User: How does a nanobody grip a surface where acidic helices lie beside an exposed tryptophan and a lysine? The target is F420H2 dehydrogenase from Methanosarcinaceae.

Target sequence: MADCDLCGIALPTLVPVKVYKPKYAHSYPQGMWQGLCELCVSAAIRTKEEQTRTGSCGTAGTCQLCSSIERLYGVHISRPSFSQGEEKDTVYLCSRCLNSISDAKGEWDRDKAEHSHEHITRGHTVH

Starting nanobody: QVQLVESGGGLVQAGGSLRLSCAASGSTLGIHIKGWYRQAPGKERELVAAITRSGTTNYADSVKGRFTISRDNAKNTVYLQMNSLKPEDTAVYYCNFERAYSGPSGVEAISYWGKGTPVTVSS

Backbone model:
């Protein structure tokens, strides 16, 4: 069980996302792997699609995933809440992190599809 | 297990071009990032370029505008087009494939490396 790096929900399986972090760029020039739940991934993709459609410039600040000072876009998430089961929140992410999450979703879906095809093919070839 | 085989290296004069290829054999299920690193004698290995399955790229500053990474997902192959080569590009070039998976303590990664292909740029 590991926590989603945006909402904090503990899950047995998280979507792998590679996040470029300027503070660690010497040791991790391609970025560092983090884990996000599918709901936070979907929320980030909705924000990326809105940004693409509207061309909005975002708001300057510190990205809540990579800690870069960038133009940020609001991602609407749900957090676990002790008193209410869940609580709505907004996290602010930069375009690079939104792009990384979108790429990660694509890879996640391909992996599921390839795994399903492998099982079907294996079943047909095993006598 | 994944085995990576680089090709396309060699000797070239400054200002010239080379195209490196890296072909994978074995299961590439779950490979998220493909890239090229290089190591010159007496120096540490450095990232040159990386590309995701969806086509998002990342380049070292020293090669931007001169090198282009691309991939062919159907052939499990990644390419590095190297233009305007300089003597300082002389190195052994290594192909790298990286996969990530969700493990008990969170996301973990595995890297696969080729044997390397030497590139020499003469002045």
């Amino acid at each position: 069980m590991a926590d989603c790096d945006l909402c904090g929900i503990a899950l047995p399986t998280l979507v792998p996302v590679k996040v470029y972090k300027p503070k660690y760029a010497h040791s991790y020039p391609q970025g560092m792997w983090q884990g996000l739940c599918e709901l936070c991934v979907s929320a980030a993709i909705r924000t990326k699609e809105e940004q693409t459609r509207t061309g909005s410039c975002g708001t300057a600040g510190t990205c809540q995933l990579c800690s870069s000072i960038e133009r940020l876009y609001g991602v609407h998430i749900s957090r676990p809440s002790f008193s209410q089961g869940e609580e709505k929140d907004t996290v602010y992410l930069c375009s690079r992190c939104l792009n990384s999450i979108s790429d990660a979703k694509g890879e996640w879906d391909r992996d599921k599809a390839e795994h399903s095809h492998e099982h079907i093919t294996r079943g047909h070839t095993v006598h | 297990q994944v085995q990576l085989v680089e090709s396309g290296g060699g000797l070239v004069q400054a200002g010239g071009s080379l195209r490196l290829s890296c072909a994978a054999s074995g299961s590439t299920l779950g490979i998220h990032i493909k890239g090229w690193y290089r190591q010159a004698p007496g120096k540490e290995r450095e990232l040159v370029a990386a590309i995701t399955r969806s086509g998002t790229t990342n380049y070292a500053d020293s090669v931007k505008g001169r090198f282009t990474i691309s991939r062919d997902n159907a052939k499990n192959t990644v390419y590095l087009q190297m233009n305007s080569l300089k003597p300082e590009d002389t190195a052994v070039y290594y192909c790298n494939f990286e996969r990530a998976y969700s493990g008990p303590s969170g996301v973990e990664a595995i890297s696969y490396w080729g044997k390397g292909t030497p590139v020499t740029v003469s002045s």

Advisor: It has to match charges while covering nonpolar patches. Every structure and outcome here is a computer prediction, with nothing measured in a lab. Numbering is sequential along each chain, not an antibody scheme, and mutations are always the nanobody's.

User: What about L29F with S111D? L29 in CDR1 rests against target D111 and E114; S111 in CDR3 has no steady contact.

Advisor: Predicted affinity decreases sharply, and no reliable complex emerges. The ring may crowd the helix, or the aspartate may disfavor an acidic partner.

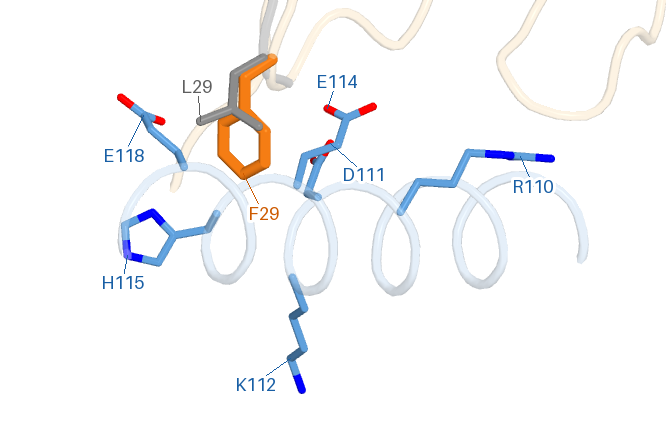
L29F is overlaid on the earlier pose near target D111 and E114, with the old side chain gray, the new orange and target residues blue. Each close-up shows one of several predicted models, with close polar atoms joined by dashes; the description keeps to bonds found in a majority of the models.

User: And P104S with G106D, in CDR3? P104 makes a backbone hydrogen bond with target M1, and G106 grazes target A2.

Advisor: The pair is predicted to be very harmful, leaving the pose uncertain. Replacing proline and glycine could change the loop's shape.

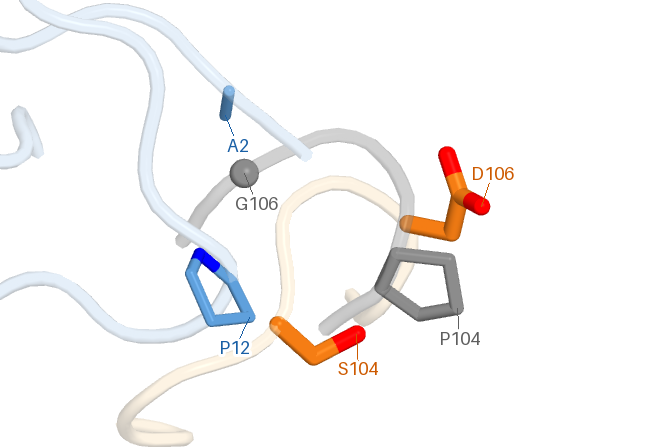
P104S and G106D are overlaid on the earlier pose near target A2 and P12.

User: H32Y with V107L? H32 lies against target W33 and E107, and V107 against target P16, W33 and Q34.

Advisor: This variant is predicted to impair binding severely. No dependable pose remains; both side chains grow, so either might crowd the interface.

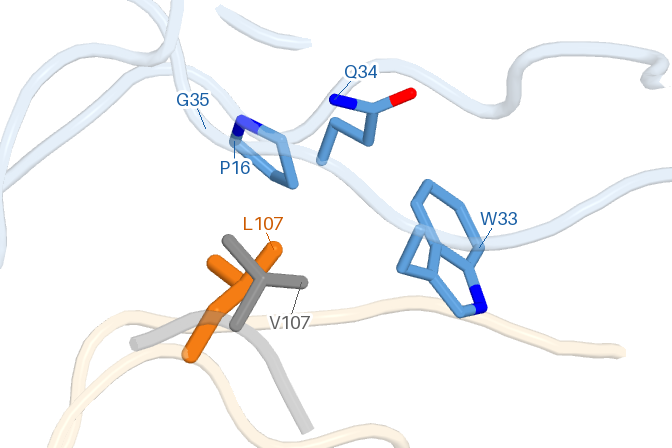
V107L is shown with target P16, W33, Q34 and G35.

User: G106R with V107P, replacing the glycine near target A2 and that same valine?

Advisor: Predicted affinity decreases steeply, without a convincing pose. Proline removes a backbone NH and may distort CDR3, though arginine could contribute.

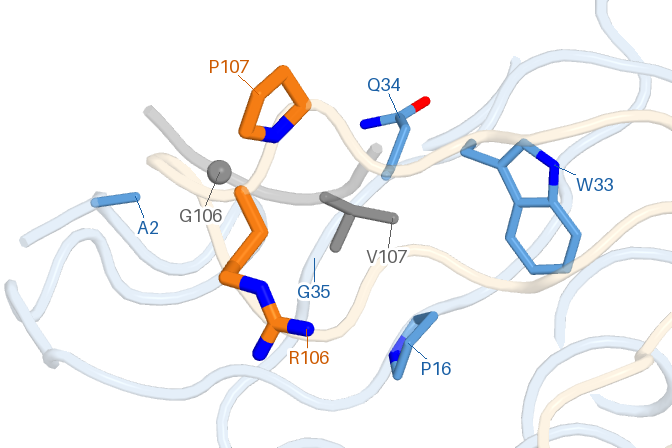
V107P and G106R are overlaid on the earlier pose near target A2, P16 and W33.

User: L29I with S102N? L29 meets the acidic helix; S102 touches target T13 and hydrogen-bonds to the backbone of target L14.

Advisor: Together they are predicted to improve binding, giving a new working design. I29 now lies against target H115, and N102 keeps serine's contacts, while V107 leaves target W33. Either side chain may fit better.

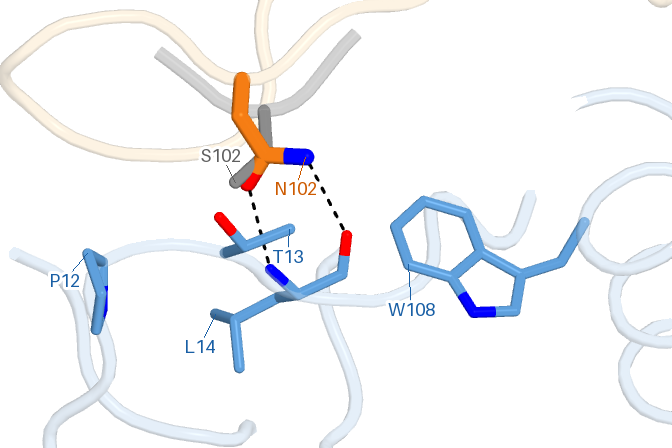
S102N is shown with target P12, T13, L14 and W108.

User: I33L, T56G and A109M? I33 touches target K18, T56 in CDR2 hydrogen-bonds to target D103, and A109 rests on target W33.

Advisor: The trio is predicted to be very harmful, and its placement is unresolved. Glycine forfeits a hydrogen-bonding group, and methionine may be too long beside the tryptophan.

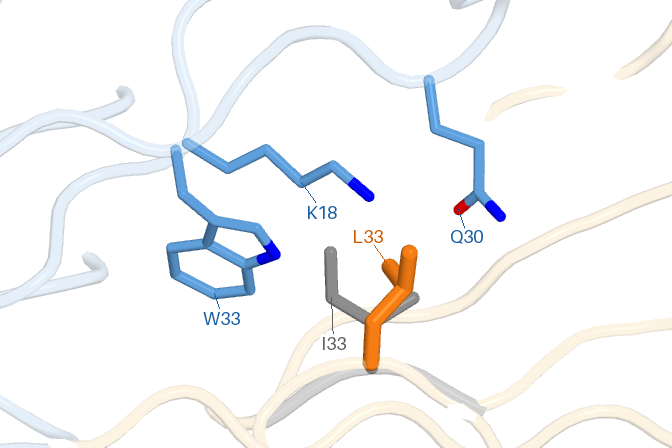
I33L is overlaid on the earlier pose near target K18, Q30 and W33.

User: What if those contacts with target K18 and D103 change through I33T and T56R?

Advisor: That is predicted to be harmless but no help, so the working design stays. R56 forms a salt bridge with target D103, while T33 only brushes target K18 and Q30. Gains and losses may cancel.

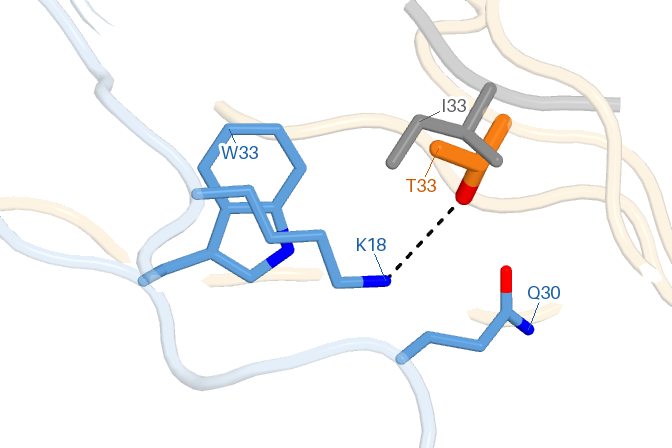
I33T is shown with target K18, Q30 and W33.

User: T56I, E98Y and G106P? Besides the contacts of T56 and G106, this involves E98 in CDR3, which salt-bridges target K18 and hydrogen-bonds to target W33.

Advisor: Predicted affinity decreases greatly, with no trustworthy pose. Losing the polar partners of target K18 and D103 is a plausible cause, as is a constrained loop.

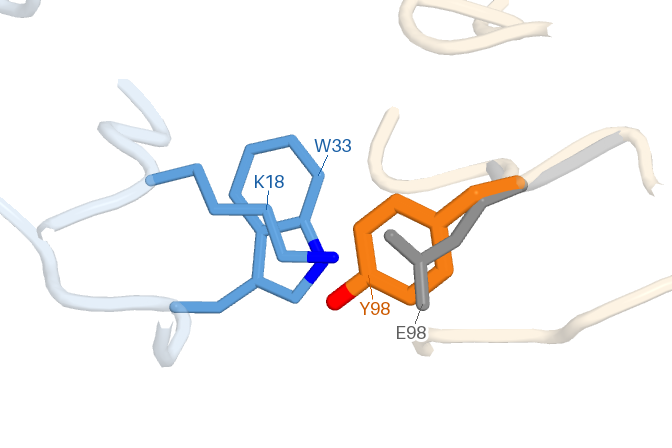
E98Y is overlaid on the earlier pose near target K18 and W33.

User: I33T and T56R again, plus K34R? K34 in CDR1 has no steady target contact.

Advisor: Predicted affinity increases, and this becomes the working design. R56 pairs with target D103, despite nearby target K48, and T33 rests on target K18. The other two mutations were neutral together, so K34R makes the difference in this setting. R34 only skims target Q30 and E107, suggesting an indirect effect.

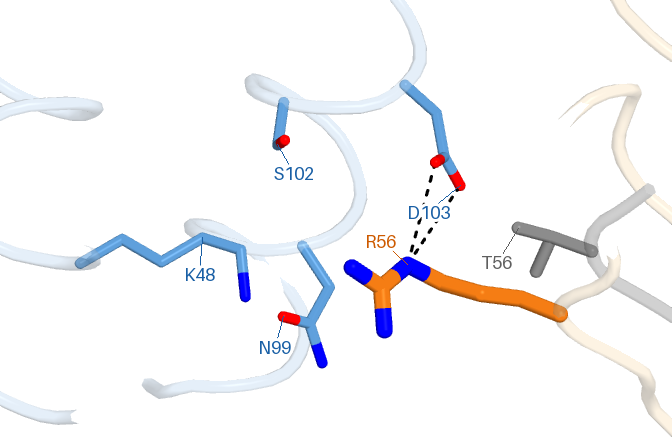
T56R is shown with target K48, N99, S102 and D103.

User: R34Y with V107E, changing that lightly touching arginine and the valine against target P16, W33 and Q34?

Advisor: They are predicted to impair binding badly. No pose is credible, perhaps because a carboxylate is costly to bury against proline and tryptophan rings.

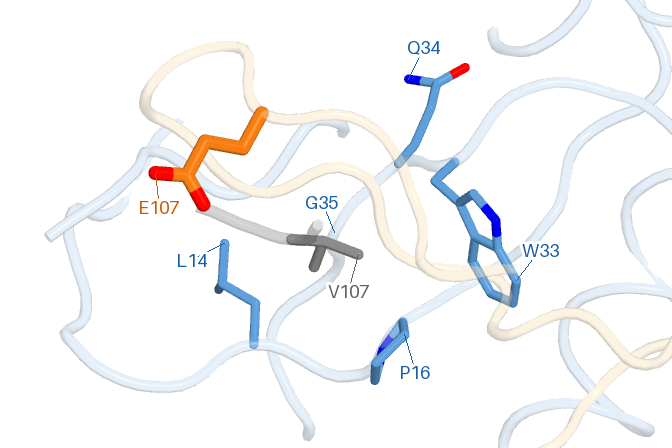
V107E is overlaid on the earlier pose near target P16, W33 and Q34.

User: R34S, E98R and G106N? R34 and G106 make glancing contacts, while E98 pairs with target K18.

Advisor: Predicted affinity decreases drastically, and the pose becomes unreliable. A positive charge facing the lysine is a likely culprit, though it is not isolated.

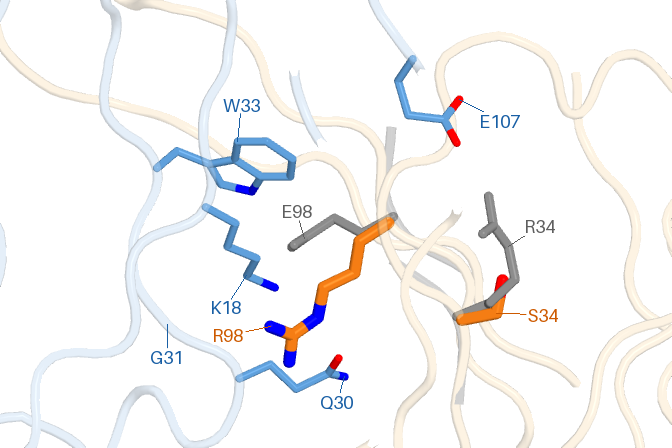
E98R and R34S are overlaid on the earlier pose near target K18, Q30, W33 and E107.

User: T33Q with G106R? T33 touches target K18, and G106 skims target M1 and A2.

Advisor: This is predicted to be harmful. Q33 adds a hydrogen bond to target Q30, R106 hardly reaches target A2, and V107 loses target W33. An extra hydrogen bond does not guarantee a better overall fit.

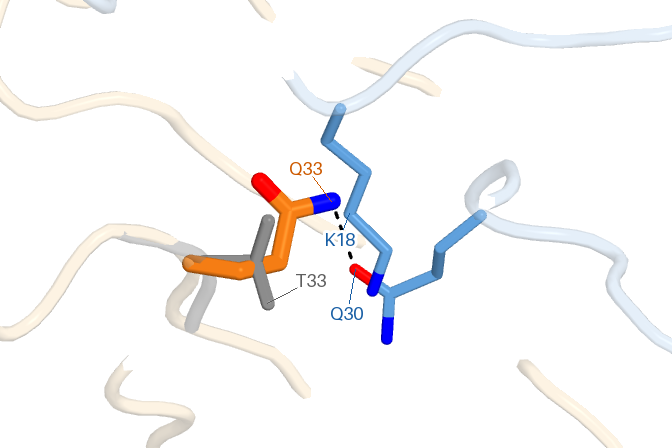
T33Q is shown with target K18 and Q30.

User: H32G with A50Y? H32 sits against target W33 and E107, and A50 in CDR2 against target Q30.

Advisor: The pair is predicted to be helpful and joins the working design. Y50 lies on target Q30. G32 makes little contact, but neighboring I31 now settles against target P16, W33 and E107, as some other contacts lapse. Glycine may let CDR1 rearrange, while tyrosine offers a broader face.

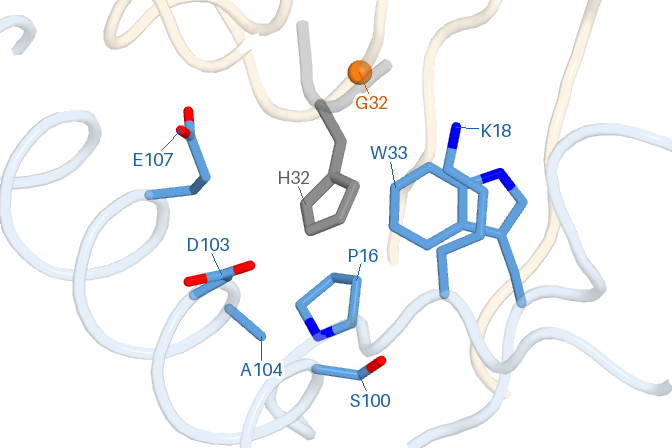
H32G is shown with target P16, K18, W33 and E107.

User: Y50L with E98W? Y50 covers target Q30, and E98 bonds to target K18 and W33.

Advisor: Predicted affinity decreases heavily, with no settled pose. Tryptophan cannot supply the salt bridge, and leucine lacks the flat ring; either may matter.

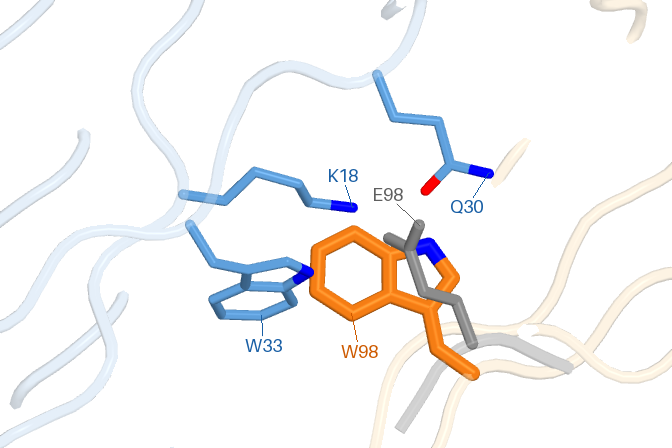
E98W is overlaid on the earlier pose near target K18, Q30 and W33.

User: Y50T with R56H? Y50 rests on target Q30, and R56 now salt-bridges target D103 and E107.

Advisor: The variant is predicted to impair binding greatly. T50 scarcely meets target Q30. H56 hydrogen-bonds to target D103, but the salt bridges vanish, probably because histidine is shorter and mostly neutral. Binder I31 and T52 also stop resting on target E107.

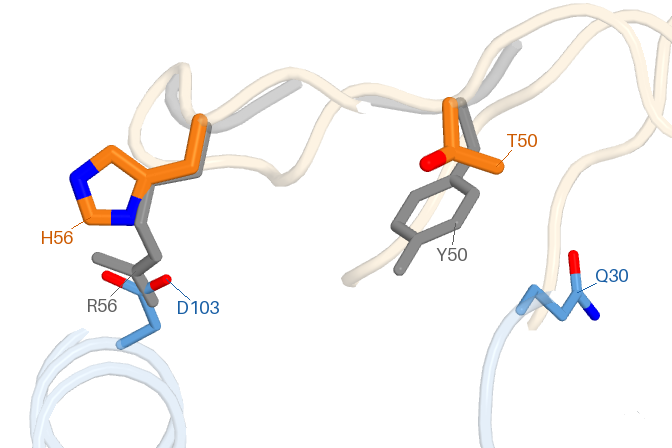
R56H and Y50T are shown near target Q30 and D103, with the old binder overlaid on the new pose.

User: S54E with V107H? S54 in CDR2 hydrogen-bonds to target E107, and V107 sits against target P16, Q34 and G35.

Advisor: These are predicted to be very harmful, leaving no clear pose. Glutamate would likely repel target E107, and histidine may fit the valine's niche poorly.

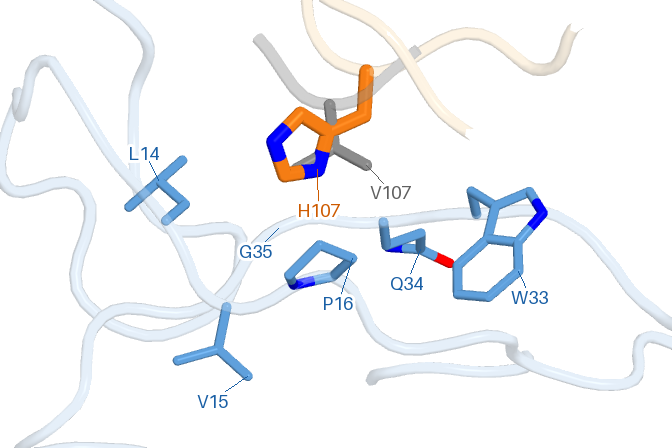
V107H is overlaid on the earlier pose near target P16, Q34 and G35.

User: P104M with V107L? P104 now just brushes target M1, and V107 occupies that niche.

Advisor: Predicted affinity decreases substantially. M104 remains marginal, L107 keeps target P16 and Q34 but loses G35, and CDR2 loosens from target E107. These modest shifts do not fully explain the drop.

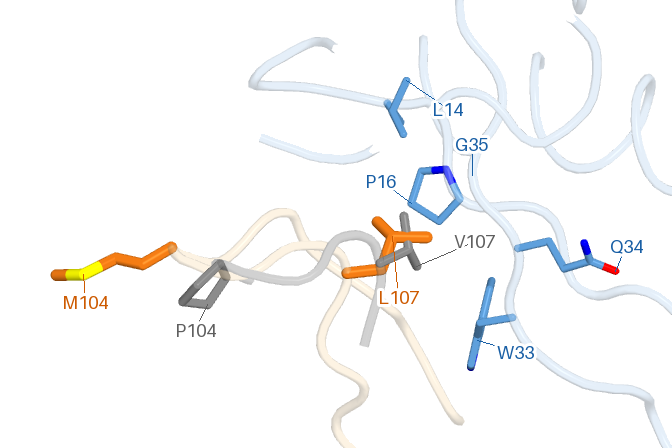
V107L and P104M are shown with target L14, P16, W33, Q34 and G35.

User: Y50R with R53V? Y50 touches target Q30; R53 in CDR2 salt-bridges target E114, close to target R110.

Advisor: This is predicted to impair binding strongly, with no reliable pose. Losing the salt bridge or the ring may outweigh any relief from repulsion by target R110.

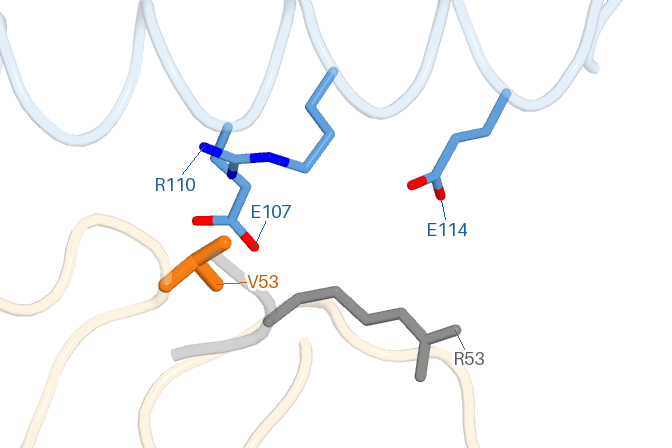
R53V is overlaid on the earlier pose near target E107, R110 and E114.

User: Which design is best overall?

Advisor: The one carrying L29I, H32G, I33T, K34R, A50Y, T56R and S102N. Its modelled interface is confident, and its predicted affinity is far above the starting design's.

Final nanobody: QVQLVESGGGLVQAGGSLRLSCAASGSTIGIGTRGWYRQAPGKERELVAYITRSGRTNYADSVKGRFTISRDNAKNTVYLQMNSLKPEDTAVYYCNFERAYNGPSGVEAISYWGKGTPVTVSS

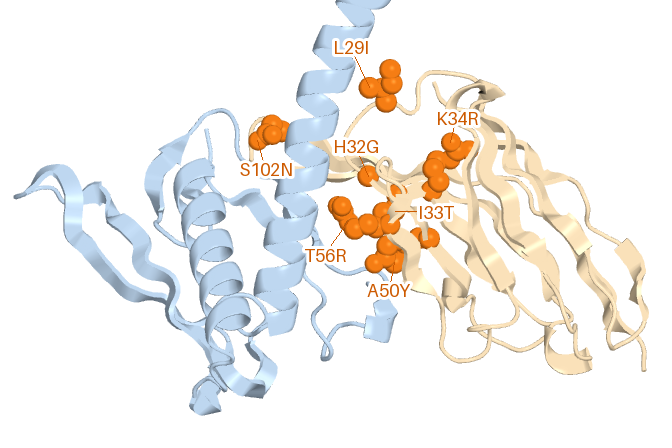
The final complex shows the target pale blue, the binder pale orange and the changed side chains as orange spheres.

User: What does this target want from a binder?

Advisor: The predictions favor arginines at binder positions 53 and 56 facing target E114, D103 and E107, with small hydroxyl groups at 52 and 54. They favor E98 against target K18 and W33, and compact nonpolar I31, A100, V107 and A109 around target P16 and W33. Target Q30 takes hydrogen bonds from binder T33 and Y37 and packing from L47 and Y50, while binder N102 holds the backbone of target L14. Binder G32 and R34 may help indirectly.

They disfavor replacing E98, Y50 or V107, disturbing CDR3's P104 and G106, and pointing acid at the acidic helix. Those mutations all came in combinations, so each individual warning remains an inference.